User: A tryptophan sits in the middle of the site my minibinder faces on the calponin-homology domain of Caenorhabditis elegans nuclear anchorage protein 1.

Target: KAQKNTFTRWINFHLEEHSSSGRIEDLFEDIRDGVLLCHLIEVLTGEALAVHKGRVSKRVHHIANLTTALTVLRRRGLELINNNAADIADGNPRIVLGLIWQIILHFQ

Starting binder: SPRLERARAEAREILERLRNSGLSESDKKMASQAVELARKIVREEAAKGPPLDERRIEFVFDLLNLARHYINN

Backbone model:
Amino acid sequence: KAQKNTFTRWINFHLEEHSSSGRIEDLFEDIRDGVLLCHLIEVLTGEALAVHKGRVSKRVHHIANLTTALTVLRRRGLELINNNAADIADGNPRIVLGLIWQIILHFQ
Amino acid sequence: SPRLERARAEAREILERLRNSGLSESDKKMASQAVELARKIVREEAAKGPPLDERRIEFVFDLLNLARHYINN
Repeated sequence: KAQKNTFTRWINFHLEEHSSSGRIEDLFEDIRDGVLLCHLIEVLTGEALAVHKGRVSKRVHHIANLTTALTVLRRRGLELINNNAADIADGNPRIVLGLIWQIILHFQ
Repeated sequence: SPRLERARAEAREILERLRNSGLSESDKKMASQAVELARKIVREEAAKGPPLDERRIEFVFDLLNLARHYINN
């Protein structure tokens, strides 16, 4: 989809500035653990976020990362209506696309 | 800059077509937001002057293409 490709390119441009981050290859799968989203927010805000990258990737760690990311975004003034960590952890395309668009609109 | 002028011209064209389109209000909103963001970036790059940030300009055309996709589909 045009949105998925445009948003992926935008995210990866910013992740290039992160010294230890990977990249998005499949947006709806790769955002689920919250690691890349936290890294993106670190680049965009200059803040350090506590990211759980553990040897065993569990849903509780995914939810923790996504909650951390959403908390920072809301503190920065993003109006994230109907966004919750569980839906993002499930890789819901509509929720993920909506979230990324709000981030783009805020930081661009 | 010829690229910035082309982007301005494309943005005006797309906004006019959106206004006259049969798209839903939500699709019009999404497409128009993309165009307005592109216009904002063009204004910022024009104010900054040369050298232009090539990655930002690529993103401008990505946004315009995204909006055009709504009109064409």

Expert: That is target Trp101, met by Met30, Gln33 and Ala34 from the binder's second helix and Leu63 from its third. The structures and binding outcomes here are all predictions, with no measurements behind them.

User: Binder Gln33 hydrogen-bonds to target Trp101, and Leu37 rests against target Gln108. Is Q33V/L37Y worth making?

Expert: Probably not; predicted binding falls sharply, and no reliable bound arrangement emerges. Valine cannot form that side-chain hydrogen bond and tyrosine may crowd the site, so either could be responsible.

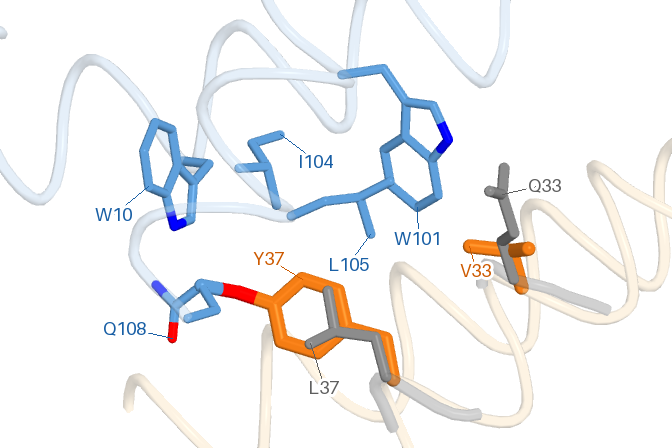
Q33V/L37Y near target Trp101 and Gln108, with old side chains gray, new ones orange and target residues blue. These views use one predicted model apiece and draw its polar contacts as dashes; the text counts only contacts that most of the models share.

User: Binder Ile14, in the first helix, is off the interface; Arg55, in the third, touches target Phe13 and forms a salt bridge with Glu16. Does I14L/R55F at least match the start?

Expert: Yes, it is predicted to surpass it, and becomes the template for further substitutions. Leu14 stays off the target, while Phe55 lies against target Trp10 and Phe13. Covering this aromatic patch plausibly outweighs the lost salt bridge, though Leu14 could contribute.

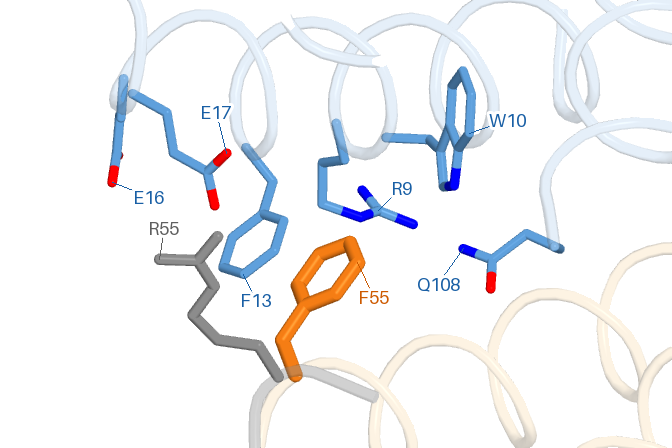
R55F beside target Trp10, Phe13 and Glu16.

User: Binder Glu36 has no lasting target contact, and Tyr70 grazes target Gln3. Does E36D/Y70L gain or lose affinity?

Expert: It gains predicted affinity and is the new template. Neither new residue holds the target, although binder Gln33 now also reaches target Leu105. The contacts offer no direct explanation.

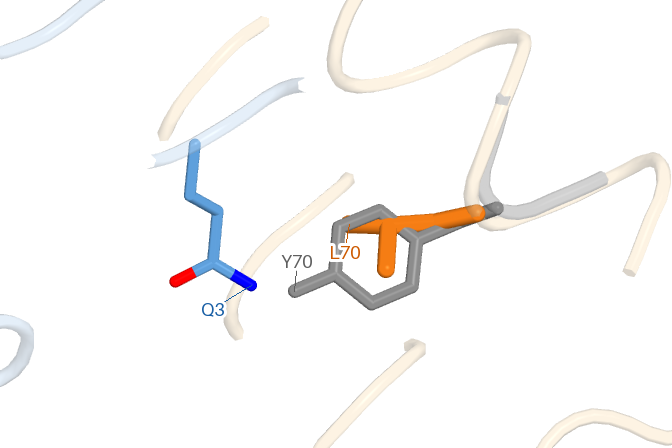
Y70L near target Gln3.

User: Is Q33E/L37E an improvement? It replaces the binder residues lying against target Trp101, Leu105 and Gln108.

Expert: No, it is a large predicted step backward. Glu33 keeps glutamine's contacts, but Glu37 only brushes target Leu105 and Gln108. Two negative charges probably pay heavily for shedding water beside this largely nonpolar surface.

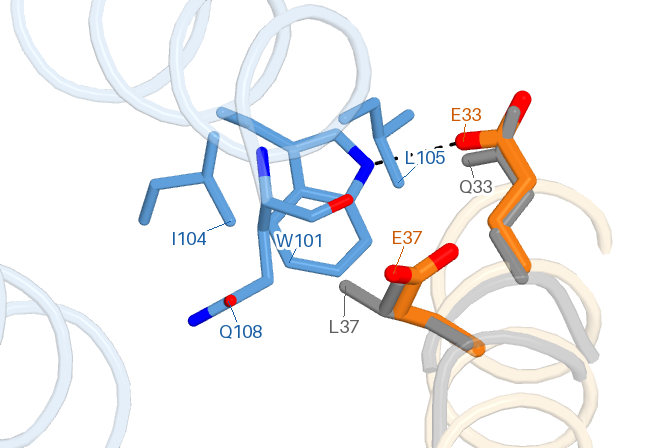
Q33E/L37E facing target Trp101, Leu105 and Gln108.

User: Binder Met30 touches target Gln3 and Trp101, and Phe55 covers the aromatic patch. Should M30K/F55K count as a downgrade?

Expert: Yes, a predicted downgrade. Lys30 keeps both contacts and adds a hydrogen bond to target Gln3, while Lys55 loses target Trp10. Lost packing or charge beside the rings may outweigh the new bond.

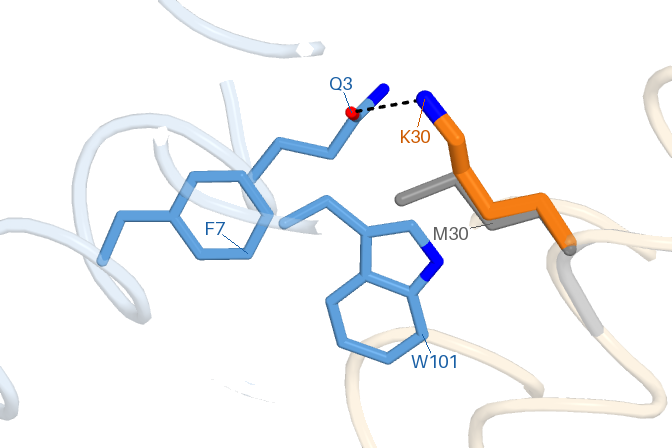
M30K among target Gln3, Phe7 and Trp101.

User: How would binding shift with F55L/L63Q, which changes both the ring over that patch and the leucine against target Trp101?

Expert: It is expected to weaken greatly, and the binder has no dependable placement. Leucine offers less surface than phenylalanine, and glutamine makes a nonpolar contact polar; either might hurt.

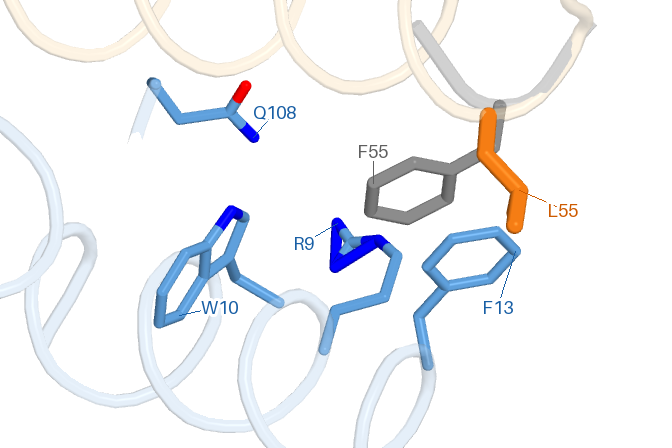
F55L, overlaid on the template's pose, near target Trp10 and Phe13.

User: Binder Lys40 hydrogen-bonds to the backbone of target Gln108. Phe59 nestles among target Thr6, Trp10, Ile104 and Gln108. Is K40Y/F59L worthwhile?

Expert: Probably not; computed binding drops steeply. Tyr40 merely skims target Gln108, and Leu59 retains only target Trp10. A new salt bridge from binder Glu58 to target Arg9 apparently cannot compensate.

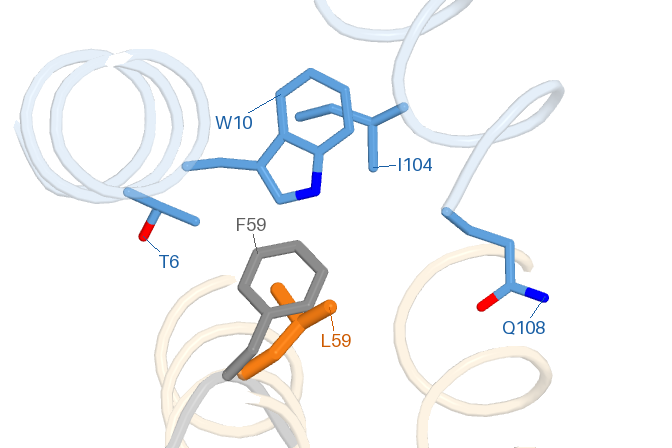
F59L among target Thr6, Trp10, Ile104 and Gln108.

User: I need something as good as the template. Does K40S/F59H, at those same contacts, clear that bar?

Expert: No, it is predicted to fall far short. Ser40 lets go of the target, and His59 touches only target Trp10. Serine seems too short for the backbone bond, and histidine too small and polar to replace phenylalanine.

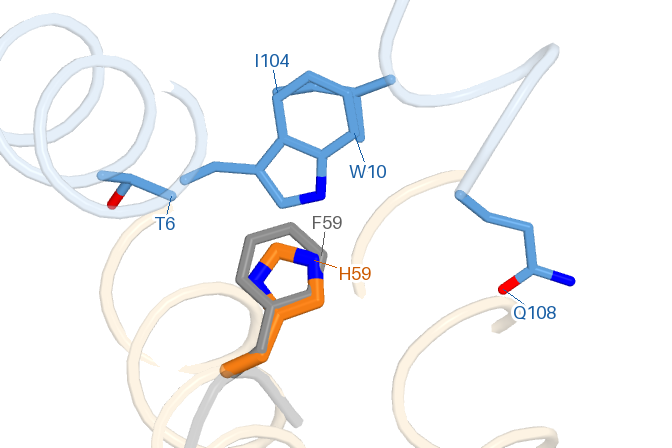
F59H beside target Trp10 and Ile104.

User: Binder Phe55 touches target Trp10 and Phe13; Leu70 has no steady partner. Does reverting them with F55R/L70Y gain or lose affinity?

Expert: It loses predicted affinity. Arg55 regains the salt bridge to target Glu16 but leaves Trp10, and Tyr70 grazes target Gln3 again. Binder Gln33 and Phe59 lose target Leu105 and Thr6, respectively. At least one of Phe55 and Leu70 therefore appears useful.

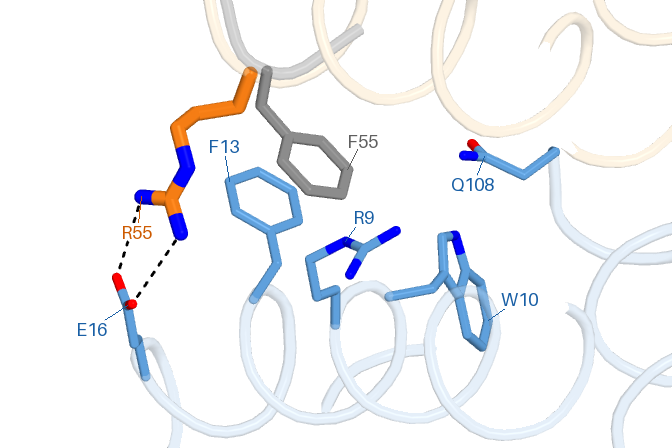
F55R near target Trp10, Phe13 and Glu16.

User: Binder Leu37 meets target Gln108, while Asp62 touches target Thr6 and pairs with Arg9. Does L37F/D62E improve on the template?

Expert: No, modelled binding is much worse. Phe37 adds target Ile104, and Glu62 keeps the salt bridge but loses target Thr6. Binder Lys40 and Phe59 both lose their hold on target Gln108, suggesting that the larger side chains disturb the fit.

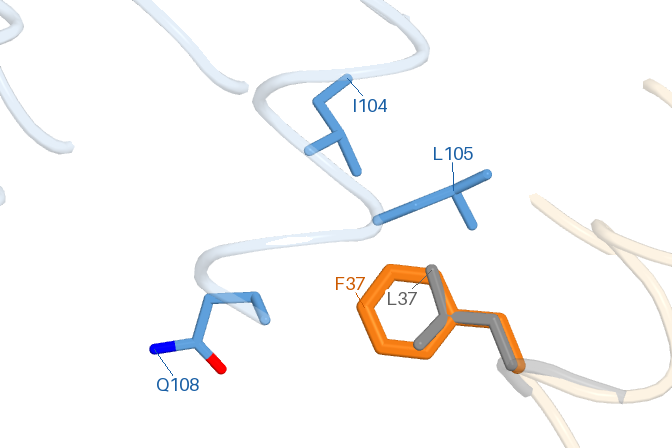
L37F beside target Ile104, Leu105 and Gln108.

User: Is F59M/D62E a downgrade? It changes the same aspartate and the ring spanning target Thr6, Trp10, Ile104 and Gln108.

Expert: Yes, a severe one in the prediction. Met59 keeps only target Trp10, and Glu62 hardly reaches target Thr6 or Arg9, which pairs with binder Glu58. Being nonpolar may not suffice at position 59, though Glu62 could share the blame.

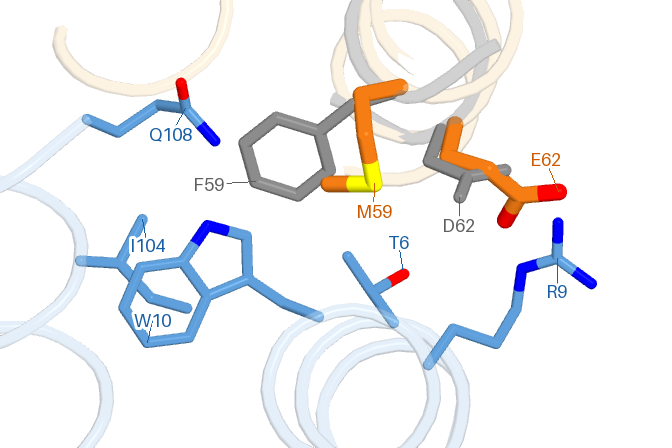
F59M/D62E facing target Thr6, Arg9 and Trp10.

User: Binder Gln33 bonds to target Trp101, and Asp62 to target Arg9. How would Q33Y/D62Y shift binding?

Expert: Predicted binding weakens drastically, with no trustworthy complex to inspect. Two bulky rings may not fit where smaller polar groups sit.

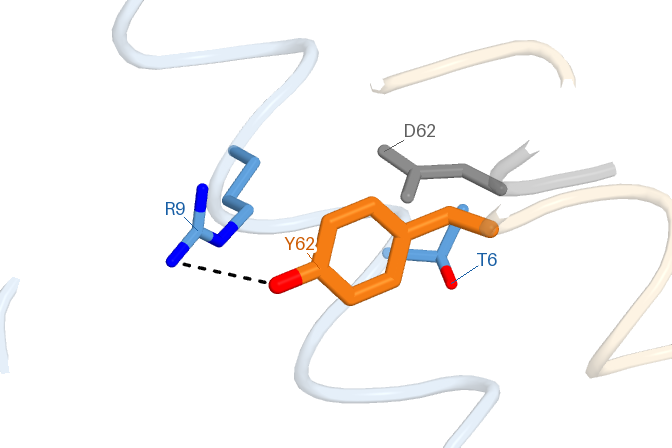
D62Y near target Thr6 and Arg9.

User: Binder Leu66 lies against target Ala2 and Gln3, and Phe55 on the aromatic patch. Is F55R/L66F worth it?

Expert: Probably not; a large loss is predicted. Arg55 again trades target Trp10 for Glu16. Phe66 swaps target Ala2 for Trp101, and binder Met30 loses target Gln3. The loss exceeds that of the earlier reversion design, hinting that Phe66 crowds its neighbors.

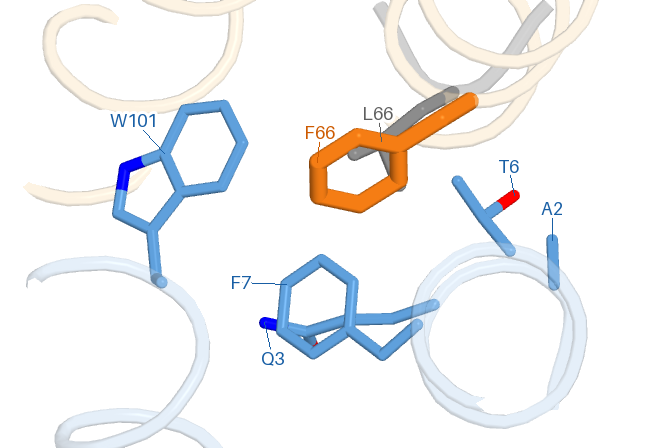
L66F among target Ala2, Gln3 and Trp101.

User: Binder Phe55 and Leu63 each touch a target tryptophan. Does F55M/L63R keep up with the template?

Expert: No, it trails far behind in predicted binding, and its placement is uncertain. Burying arginine's charge against target Trp101 is a plausible cost, as is losing the ring at binder position 55.

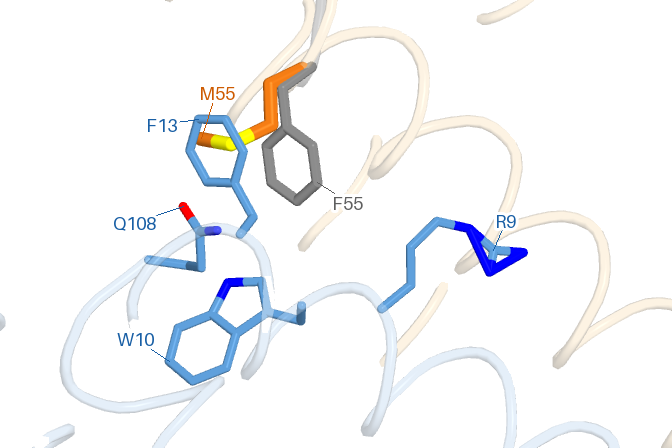
F55M, overlaid on the template's pose, beside target Trp10 and Phe13.

User: Binder Phe59 reaches from target Trp10 to Ile104, and Leu66 covers target Ala2 and Gln3. Does F59R/L66I gain or lose affinity?

Expert: It loses much of its computed affinity. Arg59 holds only target Trp10, which binder Phe55 leaves, and Ile66 meets target Gln3 and Thr6. Binder Lys40 still bonds to target Gln108, but no longer to its backbone. Arginine probably suits the ring's nonpolar surroundings poorly.

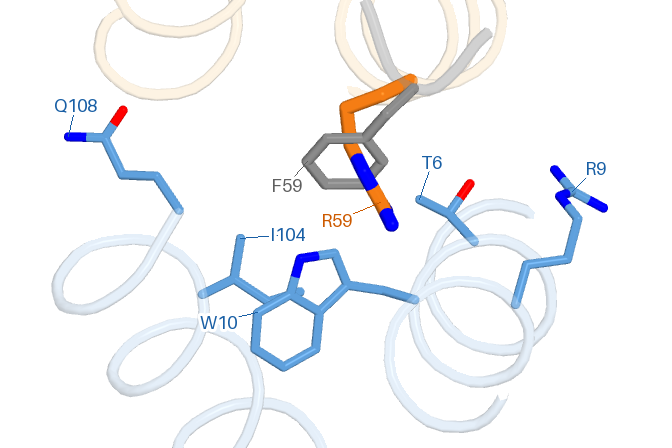
F59R among target Thr6, Trp10 and Ile104.

User: Is Q33V/D62Y an improvement, replacing the binder's polar partners for target Trp101 and Arg9?

Expert: No, it is a major predicted setback. Val33 keeps its packing without the hydrogen bond. Tyr62 touches target Thr6 and hydrogen-bonds to Arg9, whose salt bridge passes to binder Glu58. Binder Ala34 loses target Trp101 and Lys40 its backbone bond, so the second helix may be sitting less snugly.

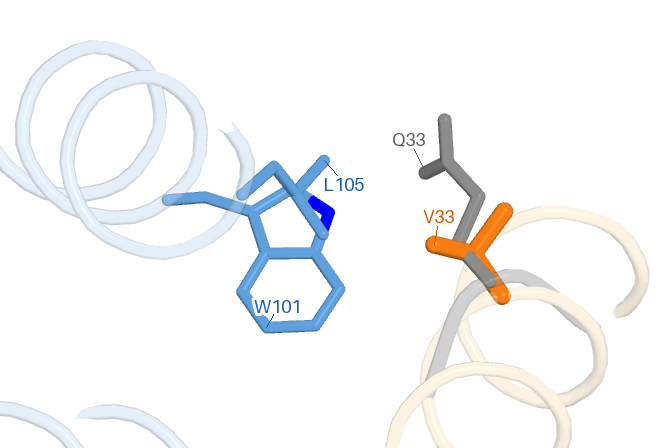
Q33V beside target Trp101 and Leu105.

User: Binder Gln33 meets target Trp101 and Leu105, and Phe55 target Trp10 and Phe13. Would Q33V/F55A be a downgrade?

Expert: Yes, a steep one is expected. Val33 retains only target Trp101, Ala55 scarcely reaches target Phe13, and the same binder Ala34 and Lys40 contacts vanish. That repetition points to valine, while alanine probably leaves the aromatic patch uncovered.

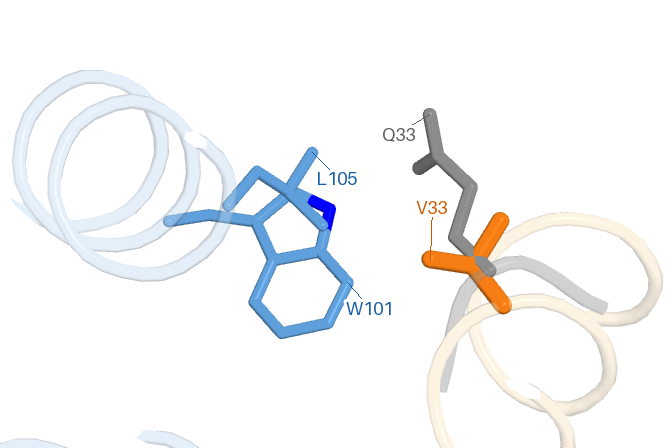
Q33V in the Q33V/F55A design, near target Trp101 and Leu105.

User: Binder Phe55 and Phe59 share target Trp10. How would binding respond to F55M/F59R?

Expert: It is predicted to weaken greatly. Met55 touches only target Phe13, and Arg59 only target Trp10. Binder Leu66 picks up target Trp101, but Lys40 loses its backbone bond. Flexible chains seem unable to reproduce the rings' broad packing.

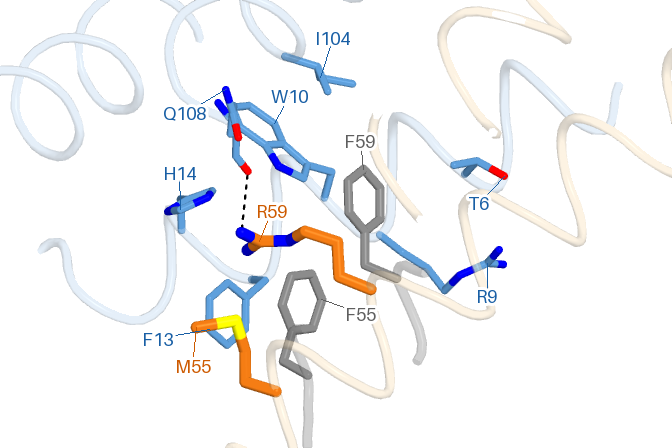
F55M/F59R facing target Trp10, Phe13 and Ile104.

User: Binder Lys28, in the second helix, has no steady target contact, and His69, in the third, rests on target Ala2. Is K28F/H69S worth making?

Expert: Probably, yes. A gain in binding is predicted, making this the template. Phe28 stays off the target and Ser69 only brushes target Ala2, so the contacts do not explain the gain.

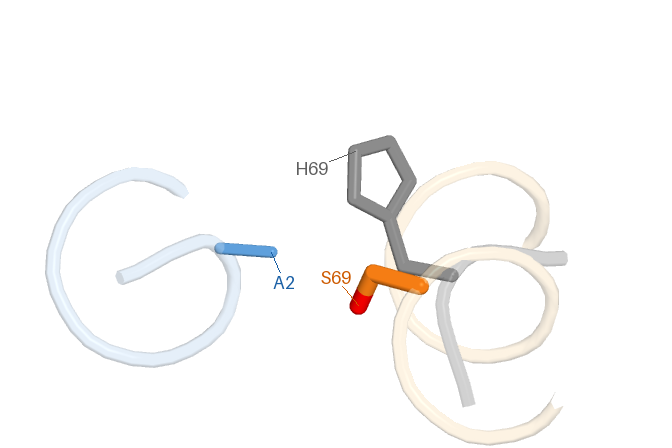
H69S near target Ala2.

User: Which design is best overall?

Expert: The one carrying I14L/K28F/E36D/R55F/H69S/Y70L. It is predicted to bind far better than the start, with a confidently modelled interface.

Final binder: SPRLERARAEARELLERLRNSGLSESDFKMASQAVDLARKIVREEAAKGPPLDEFRIEFVFDLLNLARSLINN

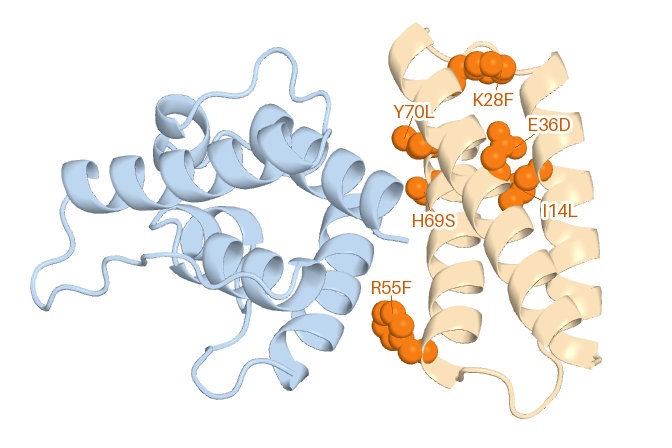
The final complex, with the target pale blue, the binder pale orange and side chains changed from the start as orange spheres.

User: What does this target want from a binder?

Expert: The predictions favor phenylalanines at binder positions 55 and 59, the first covering target Trp10 and Phe13, the second spanning target Thr6, Trp10, Ile104 and Gln108. Around target Trp101, they favor the binder's nonpolar Met30, Ala34 and Leu63, with neutral Gln33 supplying a hydrogen bond. Binder Leu37 and Leu66 provide moderately sized packing at the edges, Lys40 reaches the backbone of target Gln108, and short, acidic Asp62 pairs with target Arg9.

They disfavor new charges against the nonpolar surface, replacing either phenylalanine, and extra bulk at binder positions 37, 62 and 66. Because the substitutions come in pairs, each single-position preference remains an inference.